The chemical problem at this site on EpsE, a protein from Weissella, is one of mixed character. A helix and a neighboring strand offer small nonpolar patches and exposed backbone, interspersed with acidic and basic side chains. A binder has to cover those patches while giving partners to the polar groups it takes away from water.

The target sequence, which may be a single domain, is: MTQEPLVTVAVLSPNLEGYIGHSLKTVNKQTYRNMDIVILDDASTDDTLTEINHWVARDDRMRLIKNNKRRGVAAMRNRALKEISR

The starting binder is an antibody Fv: VH: QVQLVESGPEMRKPGESLKISCKTSGYSFKVYWIAWVRQLPGKGLQWMGIIFPYDSETRYHPSVQGHVTMSTDSSLTTAYLQWSSLKASDTGIYYCARFNLDDDEGNGFDSWGQGTLVTVSS VL: DIQLTQSPDSLAVSLGERATINCKSSQSLLYGNIPNRNLAWYQHKSGQPPKLLFFWASRRASGVSDRFSGSGSGTDFTLTIDNLQAEDVALYYCQHRSNGYFNFGQGTKLEIK

Backbone model:
Amino acid sequence: MTQEPLVTVAVLSPNLEGYIGHSLKTVNKQTYRNMDIVILDDASTDDTLTEINHWVARDDRMRLIKNNKRRGVAAMRNRALKEISR
Amino acid sequence: QVQLVESGPEMRKPGESLKISCKTSGYSFKVYWIAWVRQLPGKGLQWMGIIFPYDSETRYHPSVQGHVTMSTDSSLTTAYLQWSSLKASDTGIYYCARFNLDDDEGNGFDSWGQGTLVTVSS
Amino acid sequence: DIQLTQSPDSLAVSLGERATINCKSSQSLLYGNIPNRNLAWYQHKSGQPPKLLFFWASRRASGVSDRFSGSGSGTDFTLTIDNLQAEDVALYYCQHRSNGYFNFGQGTKLEIK
């Protein structure tokens, strides 16, 4: 256990090529280290998943949940809430 | 179907160079990290390193850092492992594997090549 | 640097009985209240590539028999094979991932008595 409380951060994505990598880099560099970073990808068709997989392999705090088909914003929010309450 | 097909068995002498290959198919090559894992005689599985085909970023196990080089060729959807100077202690079986990061479906090395036997002896 | 130590190094178990393989990590693999994210089990049969059995210590990979179970948390993890079959003869490895680096345990050889 760390000396800081665990903070869960959900990152919701479809089609954030060029942006998601920067967002994950920013999260990686946060001075607050005790984070659970859940990245939810709603069937991206661009390089979004490539950028996510680049980071998730290199940061133990990051984990990916991807949909094979687009589920929409409401479904993504509901899944995020489920993961935050874990 | 996801498939990784490795190059055939190799016989070499100490000091010689070698490059073995791992041809992939059935998925988007640039999206997934590819690892190399070896089994030396009388030893267990040892992770050697992992490479990201999109930008060639790598991680090497310290025991092989500087001794081997991993690379990829995206036009051939192929990963490579190479030595500039083999040692007898490199004799073993070398596997490539795809790293799947989907927490719902699998999080680990879910697809493997068949293995390449490398024999290094005088 | 996290080290994984398996026990026993080898075991022989009669057909139909239970095999138990342990894996101990040098540091806790808990991440806040989320256990065991980076602990996996692999089966390596002679003449075949390794096969993923479990990830997150206890989540069964596709195509893995109900006879297998993974459990444990923190530093102590267990792979259990119930109703042992001849086809289960293999080497078994635990593995962890940390920030893009991977390590296997030393392996456990399972044989039929």
């Amino acid at each position: 256990m760390t000396q800081e409380p665990l903070v869960t951060v959900a990152v919701l994505s479809p089609n954030l090529e060029g942006y998601i990598g920067h967002s994950l880099k920013t999260v990686n560099k946060q001075t607050y280290r005790n984070m659970d970073i859940v990245i939810l990808d709603d069937a991206s068709t661009d390089d979004t998943l490539t950028e996510i997989n680049h980071w998730v392999a290199r940061d133990d705090r990051m984990r990916l949940i991807k949909n094979n088909k687009r589920r929409g914003v409401a479904a993504m929010r509901n899944r995020a809430l489920k993961e935050i309450s874990r | 179907q996801v498939q990784l097909v490795e190059s055939g068995p190799e016989m070499r002498k100490p000091g010689e160079s070698l490059k073995i290959s791992c041809k992939t198919s059935g998925y988007s090559f640039k999206v997934y990290w590819i690892a190399w894992v070896r089994q030396l005689p009388g030893k267990g599985l040892q992770w050697m390193g992992i490479i990201f085909p999109y930008d060639s970023e790598t991680r090497y196990h310290p025991s092989v850092q500087g001794h081997v080089t991993m690379s990829t060729d995206s036009s051939l959807t192929t990963a490579y492992l190479q030595w500039s100077s083999l040692k007898a202690s490199d004799t073993g079986i070398y596997y490539c594997a795809r790293f799947n990061l989907d927490d719902d479906e699998g999080n680990g090395f879910d697809s493997w090549g068949q293995g390449t036997l490398v024999t290094v002896s005088s | 640097d996290i080290q994984l130590t398996q026990s026993p190094d080898s075991l022989a178990v009669s057909l139909g009985e239970r095999a138990t393989i342990n894996c101990k990590s040098s540091q806790s693999l808990l991440y806040g209240n989320i256990p065991n994210r980076n602990l996996a089990w692999y089966q390596h049969k002679s003449g075949q590539p390794p096969k993923l059995l479990f990830f997150w210590a206890s989540r069964r990979a596709s195509g893995v028999s109900d006879r297998f179970s993974g459990s444990g948390s923190g530093t102590d993890f267990t792979l259990t094979i119930d109703n042992l079959q001849a086809e289960d003869v293999a080497l078994y490895y635990c593995q962890h991932r940390s920030n893009g680096y991977f390590n296997f345990g030393q392996g456990t050889k399972l044989e039929i008595k």

Every structure and outcome here is a model's prediction, and none comes from experiment. Numbering runs sequentially along each chain. Binder residues are marked VH or VL, and unmarked residues belong to the target. Each round alters the working design, the best so far.

## Round 1: VH W33E

VH Trp33 lies against His54, Ala57 and Arg58 and hydrogen-bonds to the Asn53 backbone. Should the binder carry VH W33E, its predicted affinity falls sharply. No reliable pose emerges. Glutamate probably cannot replace the indole's broad surface or its hydrogen-bond donor, even with Arg58 nearby.

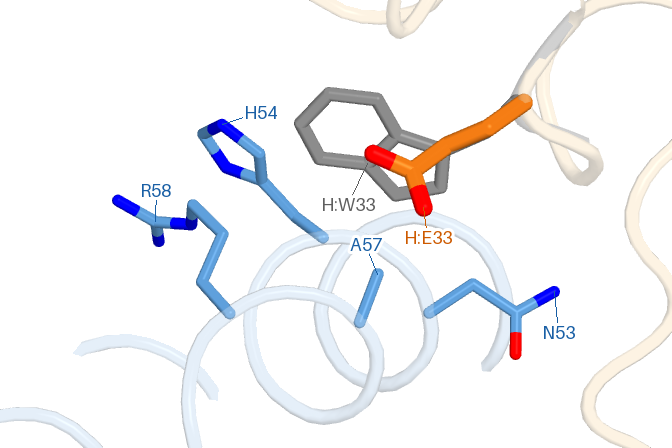
VH W33E laid onto the earlier pose near Asn53, His54, Ala57 and Arg58, with the old side chain gray, the new one orange and the target blue. In every panel, a dashed line is a polar contact in that particular model; the discussion ignores those that don't recur across predictions.

## Round 2: VH W33E + VL S98G

The same tryptophan change is paired with removal of the VL Ser98 hydroxyl, which hydrogen-bonds to Asp60. Together they greatly weaken predicted binding, again leaving the pose uncertain. The tryptophan change suffices to explain this, so little is learned about glycine.

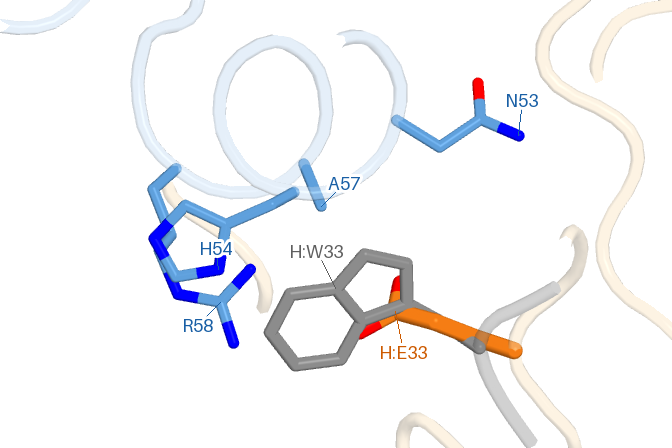
VH W33E beside Asn53, His54, Ala57 and Arg58.

## Round 3: VH D55Y + VH L101M

VH Asp55 hydrogen-bonds to His54, while VH Leu101 rests on Asn53, Val56 and Ala57. Following these changes, the binder is expected to bind about as strongly as before. Methionine covers the same patch, and tyrosine meets Glu51 and His54, but salt bridges to Asp47 and Lys66 disappear. Gains and losses may cancel, and the starting design stays.

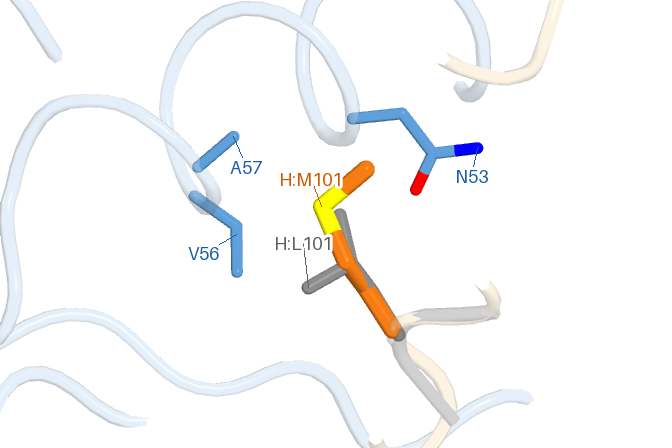
VH L101M with Asn53, Val56 and Ala57.

## Round 4: VH F52H + VH G106D

VH Phe52 packs against Thr50, Asn53 and His54; VH Gly106 has no lasting target contact. Computed affinity turns out much lower, with no dependable pose. A smaller, more polar ring may cover the helix poorly, or aspartate may disturb CDR-H3. The pair is dropped.

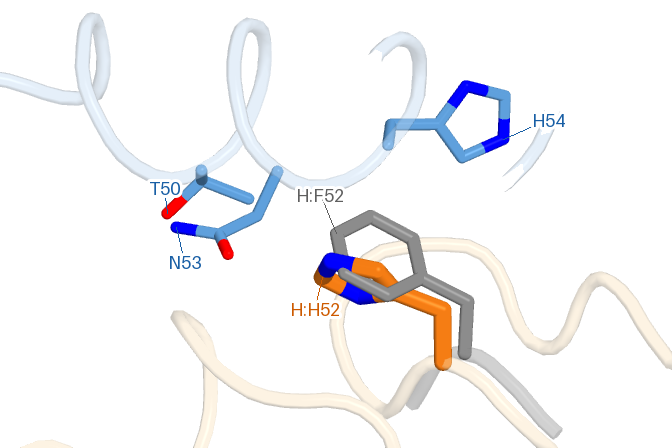
VH F52H with Thr50, Asn53 and His54.

## Round 5: VH D103I + VL S98H

VH Asp103 forms a backbone-to-backbone hydrogen bond with Leu64, and VL Ser98 bonds to Asp60. For this variant, the modelled interface binds better, and it becomes the working design. Both bonds survive, isoleucine adds packing on Ile65, and the Lys66 salt bridge passes from VH Asp102 to VH Glu105. A nonpolar side chain plausibly suits Ile65 better than a carboxylate, though neither change is tested alone.

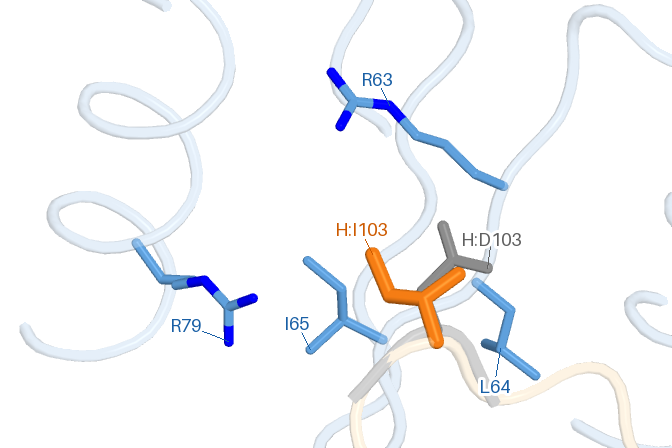
VH D103I with Arg63, Leu64, Ile65 and Arg79.

## Round 6: VL N38R

VL Asn38 hydrogen-bonds to Asp60. In the prediction, VL N38R looks like an improvement, and it is carried forward. Arginine lies against Asp60 and forms a salt bridge, while VL His98 loses its bond there. Charge pairing may help in this setting, but so may new contacts elsewhere, including VH Phe99 against Ala57.

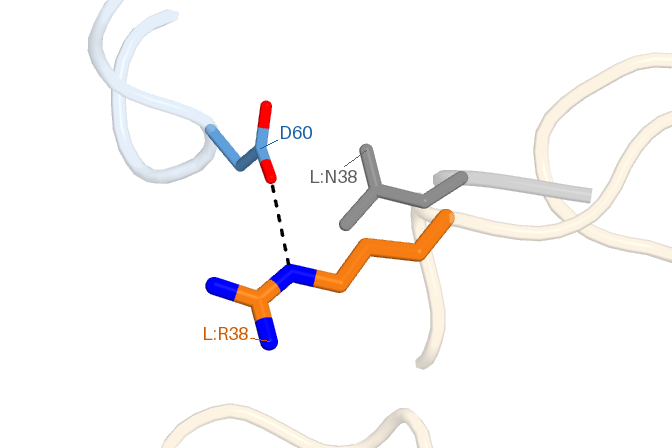
VL N38R with Asp60.

## Round 7: VH I103Y + VL Y31W

VH Ile103 bonds to the Leu64 backbone and touches Ile65; VL Tyr31 bonds to Arg33 and leans on Arg61. Should the binder carry both changes, its predicted affinity holds steady. The new tyrosine keeps isoleucine's contacts and reaches Arg63 and Arg86, but tryptophan loses the Arg33 bond, and bonds to Lys66 lapse. These effects may offset each other, and neither change is kept.

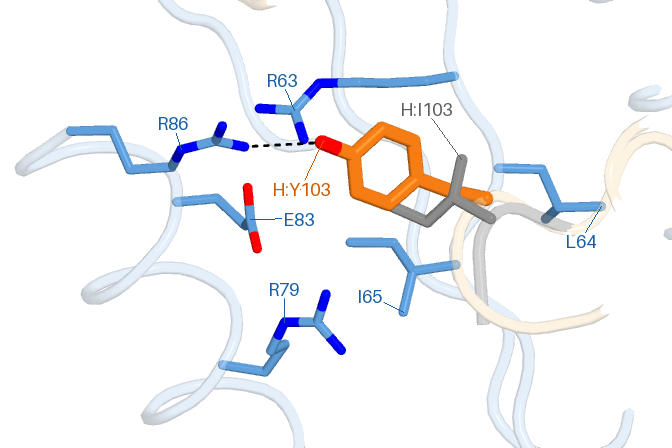
VH I103Y with Arg63, Leu64, Ile65, Arg79, Glu83 and Arg86.

## Round 8: VH F99L + VL P35L

VH Phe99 contacts Ala57, whereas VL Pro35 has no regular partner on the target. The two changes strengthen predicted binding and enter the working design. Neither leucine explains this directly: the VH one only grazes Ala57, and the VL one stays clear. The loops may settle differently, since VH Ile103 now reaches Arg63 and VL Tyr31 bonds to the backbone of Arg33 and Met35.

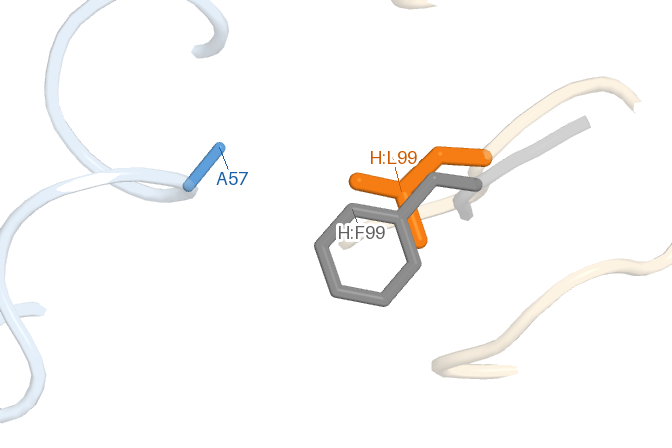
VH F99L with Ala57.

## Round 9: VH L99R + VL H98Y

VH Leu99 grazes Ala57, and VL His98 is again bonded to Asp60. Following these changes, the binder is predicted to bind far more weakly, so both are discarded. Arginine presses on Ala57, tyrosine leaves Asp60, and VH Trp33 loses its hold on Asn53, His54 and Arg58. A long, charged side chain may dislodge the tryptophan, although the VL change could also contribute.

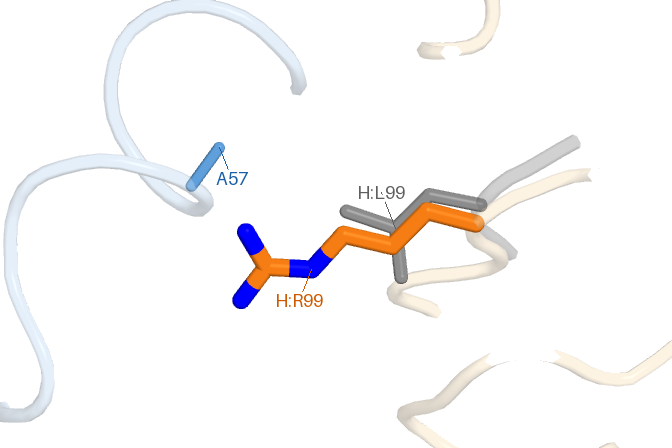
VH L99R with Ala57.

## Round 10: VL Y31H

VL Tyr31 bonds to the backbone of Arg33 and Met35 and packs on Met35 and Arg61. Computed affinity with histidine turns out essentially unchanged. The imidazole keeps the Met35 bond and Arg61 contact and adds Asn34, suggesting an adaptable position. Tyrosine stays.

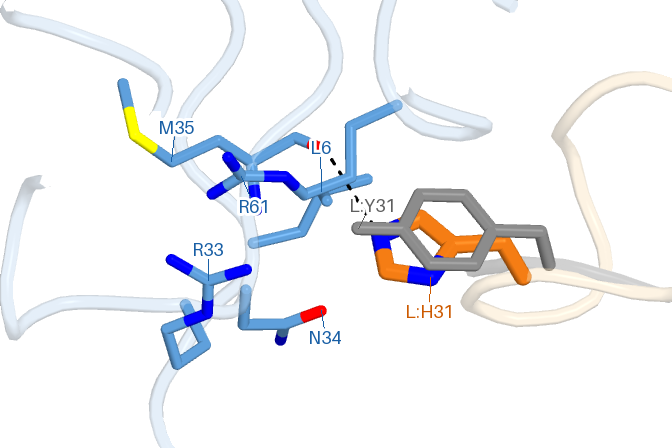
VL Y31H with Leu6, Arg33, Asn34, Met35 and Arg61.

## Round 11: VH R59K

VH Arg59 lies against Arg58, bringing positive charges together. For the VH R59K variant, the modelled interface binds no differently. Lysine keeps the packing without the close approach of charges, so that repulsion probably costs little. Arginine is retained.

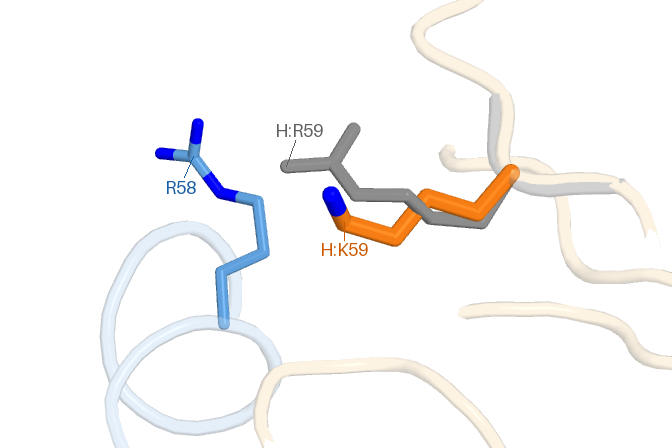
VH R59K with Arg58.

## Round 12: VH F52Y + VH E57I

VH Phe52 covers Thr50, Asn53 and His54, while VH Glu57 hydrogen-bonds to His54 and forms a salt bridge with Arg58. This pair looks like a step backward in predicted binding and is dropped. Tyrosine preserves the packing and adds a bond to the Thr50 backbone, but isoleucine merely brushes His54. Losing glutamate's polar contacts is the likelier cause, though the VL Arg38 salt bridge also disappears.

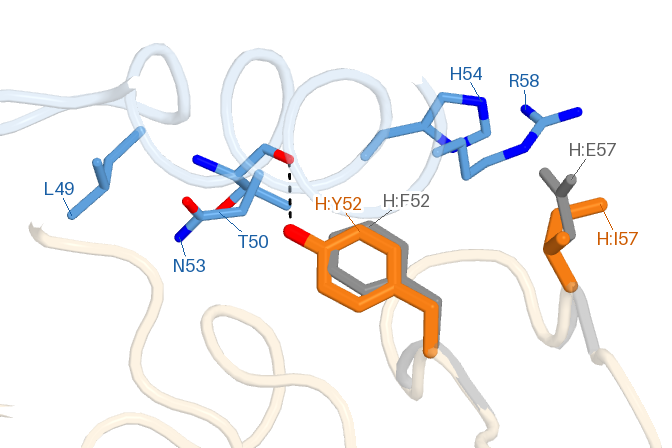
VH F52Y + VH E57I with Leu49, Thr50, Asn53, His54 and Arg58.

## Round 13: VH E105D + VL R38N

VH Glu105 scarcely reaches Asn68. VL Arg38 pairs with the Asp60 carboxylate and bonds to the backbone of Asp60 and Met62. Should the binder carry both changes, its expected affinity stays about level. Aspartate makes no lasting contact, and asparagine still bonds to Asp60. Arginine's earlier advantage may therefore depend on its surroundings. The working design stands.

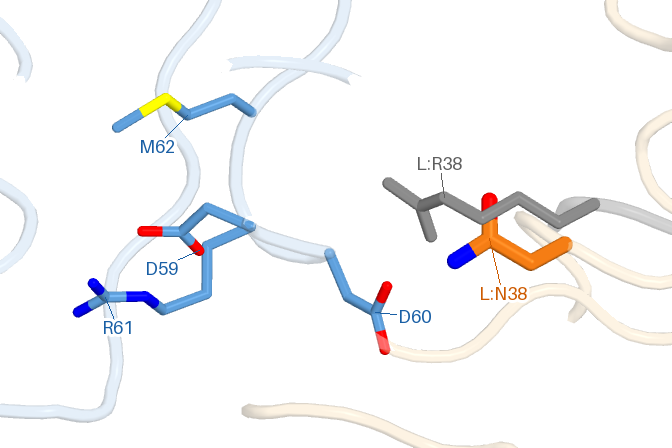
VL R38N with Asp59, Asp60, Arg61 and Met62.

## Round 14: VL Y31L

VL Tyr31 still engages Arg33, Met35 and Arg61. VL Y31L leaves predicted binding much as it is and is not adopted. Leucine packs on Asp36 and Arg61 without hydrogen bonding. Every replacement tried here keeps the Arg61 contact, which may matter more than the hydroxyl.

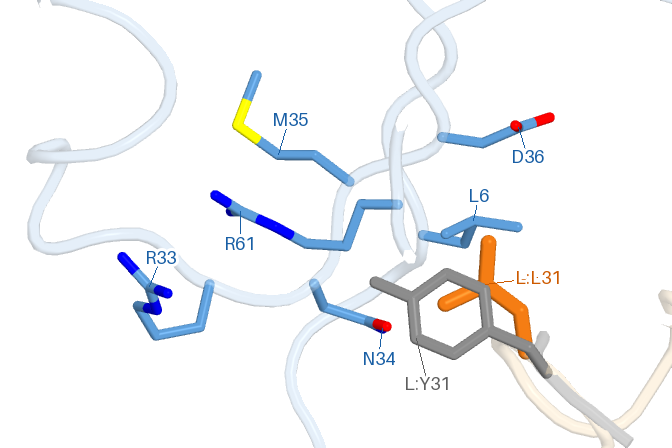
VL Y31L with Leu6, Arg33, Asn34, Met35, Asp36 and Arg61.

## Round 15: VH L101Q + VL R97F

VH Leu101 covers Asn53, Val56 and Ala57; VL Arg97 lightly touches Val56, Ala57 and Asp60. Following these changes, modelled binding is much weaker, and both are rejected. Glutamine loses Asn53, and phenylalanine only skims Asp60. An amide may suit the nonpolar patch less well than leucine or methionine, but removing positive charge near Asp60 could also matter.

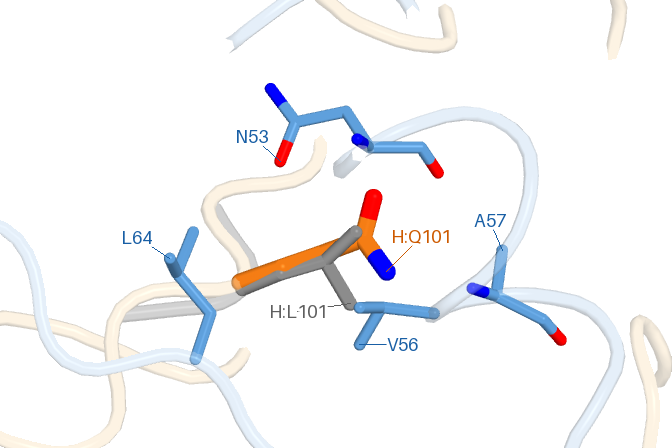
VH L101Q with Asn53, Val56, Ala57 and Leu64.

## Round 16: VH Y54F

VH Tyr54 rests on Thr50. Predicted affinity following VH Y54F turns out about the same. Phenylalanine makes the same contact, so the hydroxyl appears dispensable. The working design keeps tyrosine.

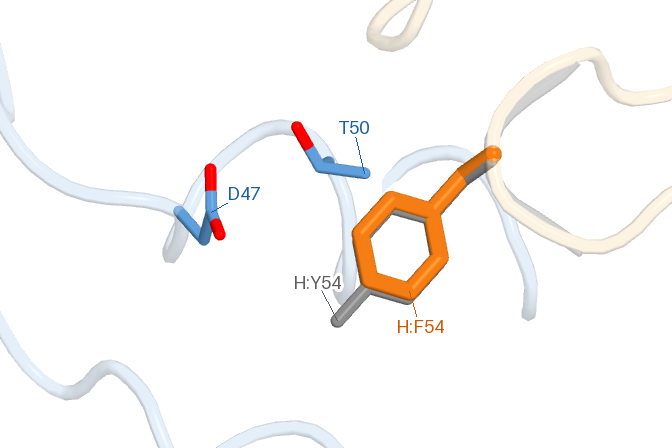
VH Y54F with Asp47 and Thr50.

## Round 17: VL N33F + VL R38T

VL Asn33 just brushes Leu6, and VL Arg38 holds Asp60 and the Met62 backbone. For this variant, the computed interface binds about equally well, and the pair is set aside. Phenylalanine finds Arg61, threonine touches Asp60, and VL Arg37 gains a salt bridge to Asp36. These contacts may compensate for the lost charge pair.

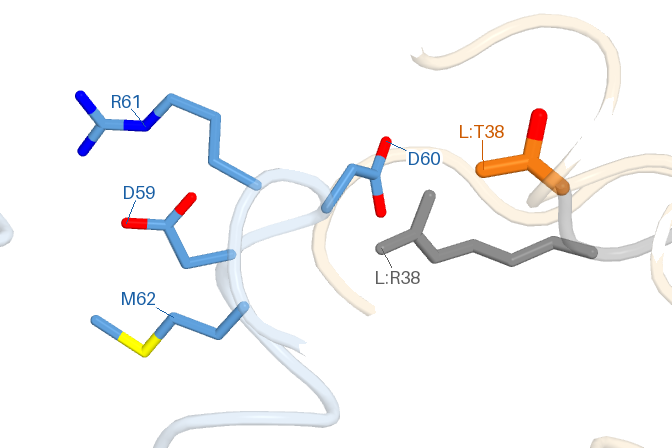
VL R38T with Asp59, Asp60, Arg61 and Met62.

## Round 18: VL L35W + VL L39F

Neither VL Leu35 nor VL Leu39 has steady contact with the target. In the prediction, the double change looks like a wash and is not kept. Both rings remain clear of the target. VL Arg37 gains contacts while VL Arg38 and VL His98 lose bonds to Asp60, suggesting rearrangement without net benefit.

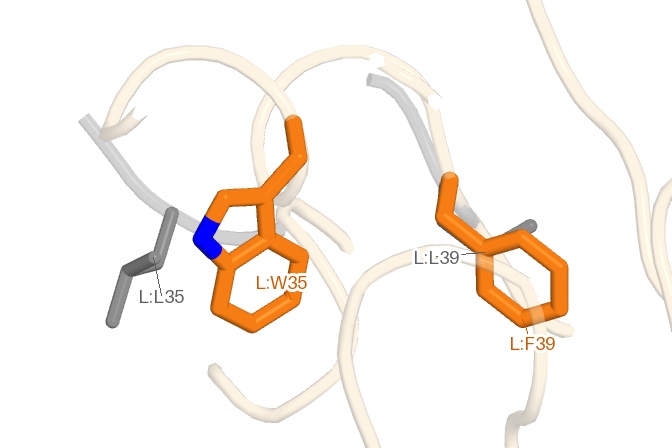
VL L35W + VL L39F, with the old binder laid onto the new pose and no target residue near enough to draw.

## What the site favors

The best design comes from round 8 and carries VH F99L + VH D103I + VL P35L + VL N38R + VL S98H. It is predicted to bind far better than the start, with a confidently modelled interface.

Its sequence is: VH: QVQLVESGPEMRKPGESLKISCKTSGYSFKVYWIAWVRQLPGKGLQWMGIIFPYDSETRYHPSVQGHVTMSTDSSLTTAYLQWSSLKASDTGIYYCARLNLDIDEGNGFDSWGQGTLVTVSS VL: DIQLTQSPDSLAVSLGERATINCKSSQSLLYGNILNRRLAWYQHKSGQPPKLLFFWASRRASGVSDRFSGSGSGTDFTLTIDNLQAEDVALYYCQHRHNGYFNFGQGTKLEIK

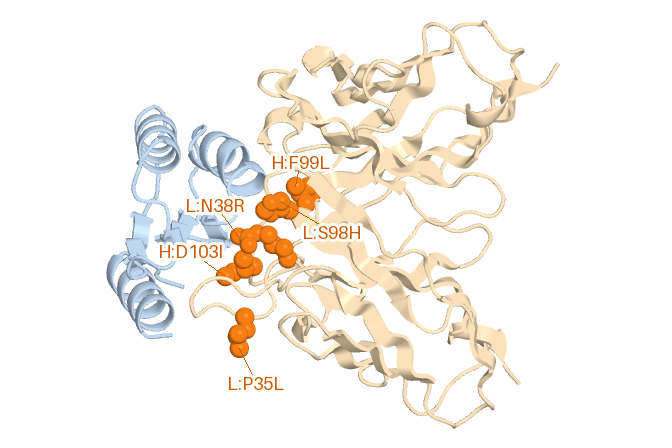
The final complex, with the target pale blue, the binder pale orange and the changed side chains as orange spheres.

On the helix from Thr50 to Arg58, the predictions favor broad aromatic cover from VH Trp33, the best-supported requirement. Paired changes also point to a phenyl ring at VH 52, a nonpolar side chain at VH 101 and an acid at VH 57 facing His54 and Arg58. Along the strand, they favor isoleucine or tyrosine at VH 103, covering Ile65 while the backbone bonds to Leu64. Asp60 is served by hydrogen-bond donors around VL 38 and VL 98, with arginine at VL 38 helpful in one setting but replaceable in others.

VL 31 accepts varied side chains that reach Arg61, and VH 54 and VH 59 tolerate conservative changes. The predictions argue against an acid at VH 33 and, less certainly, against arginine at VH 99, polar replacements at VH 52 or VH 101, and losing the carboxylate at VH 57.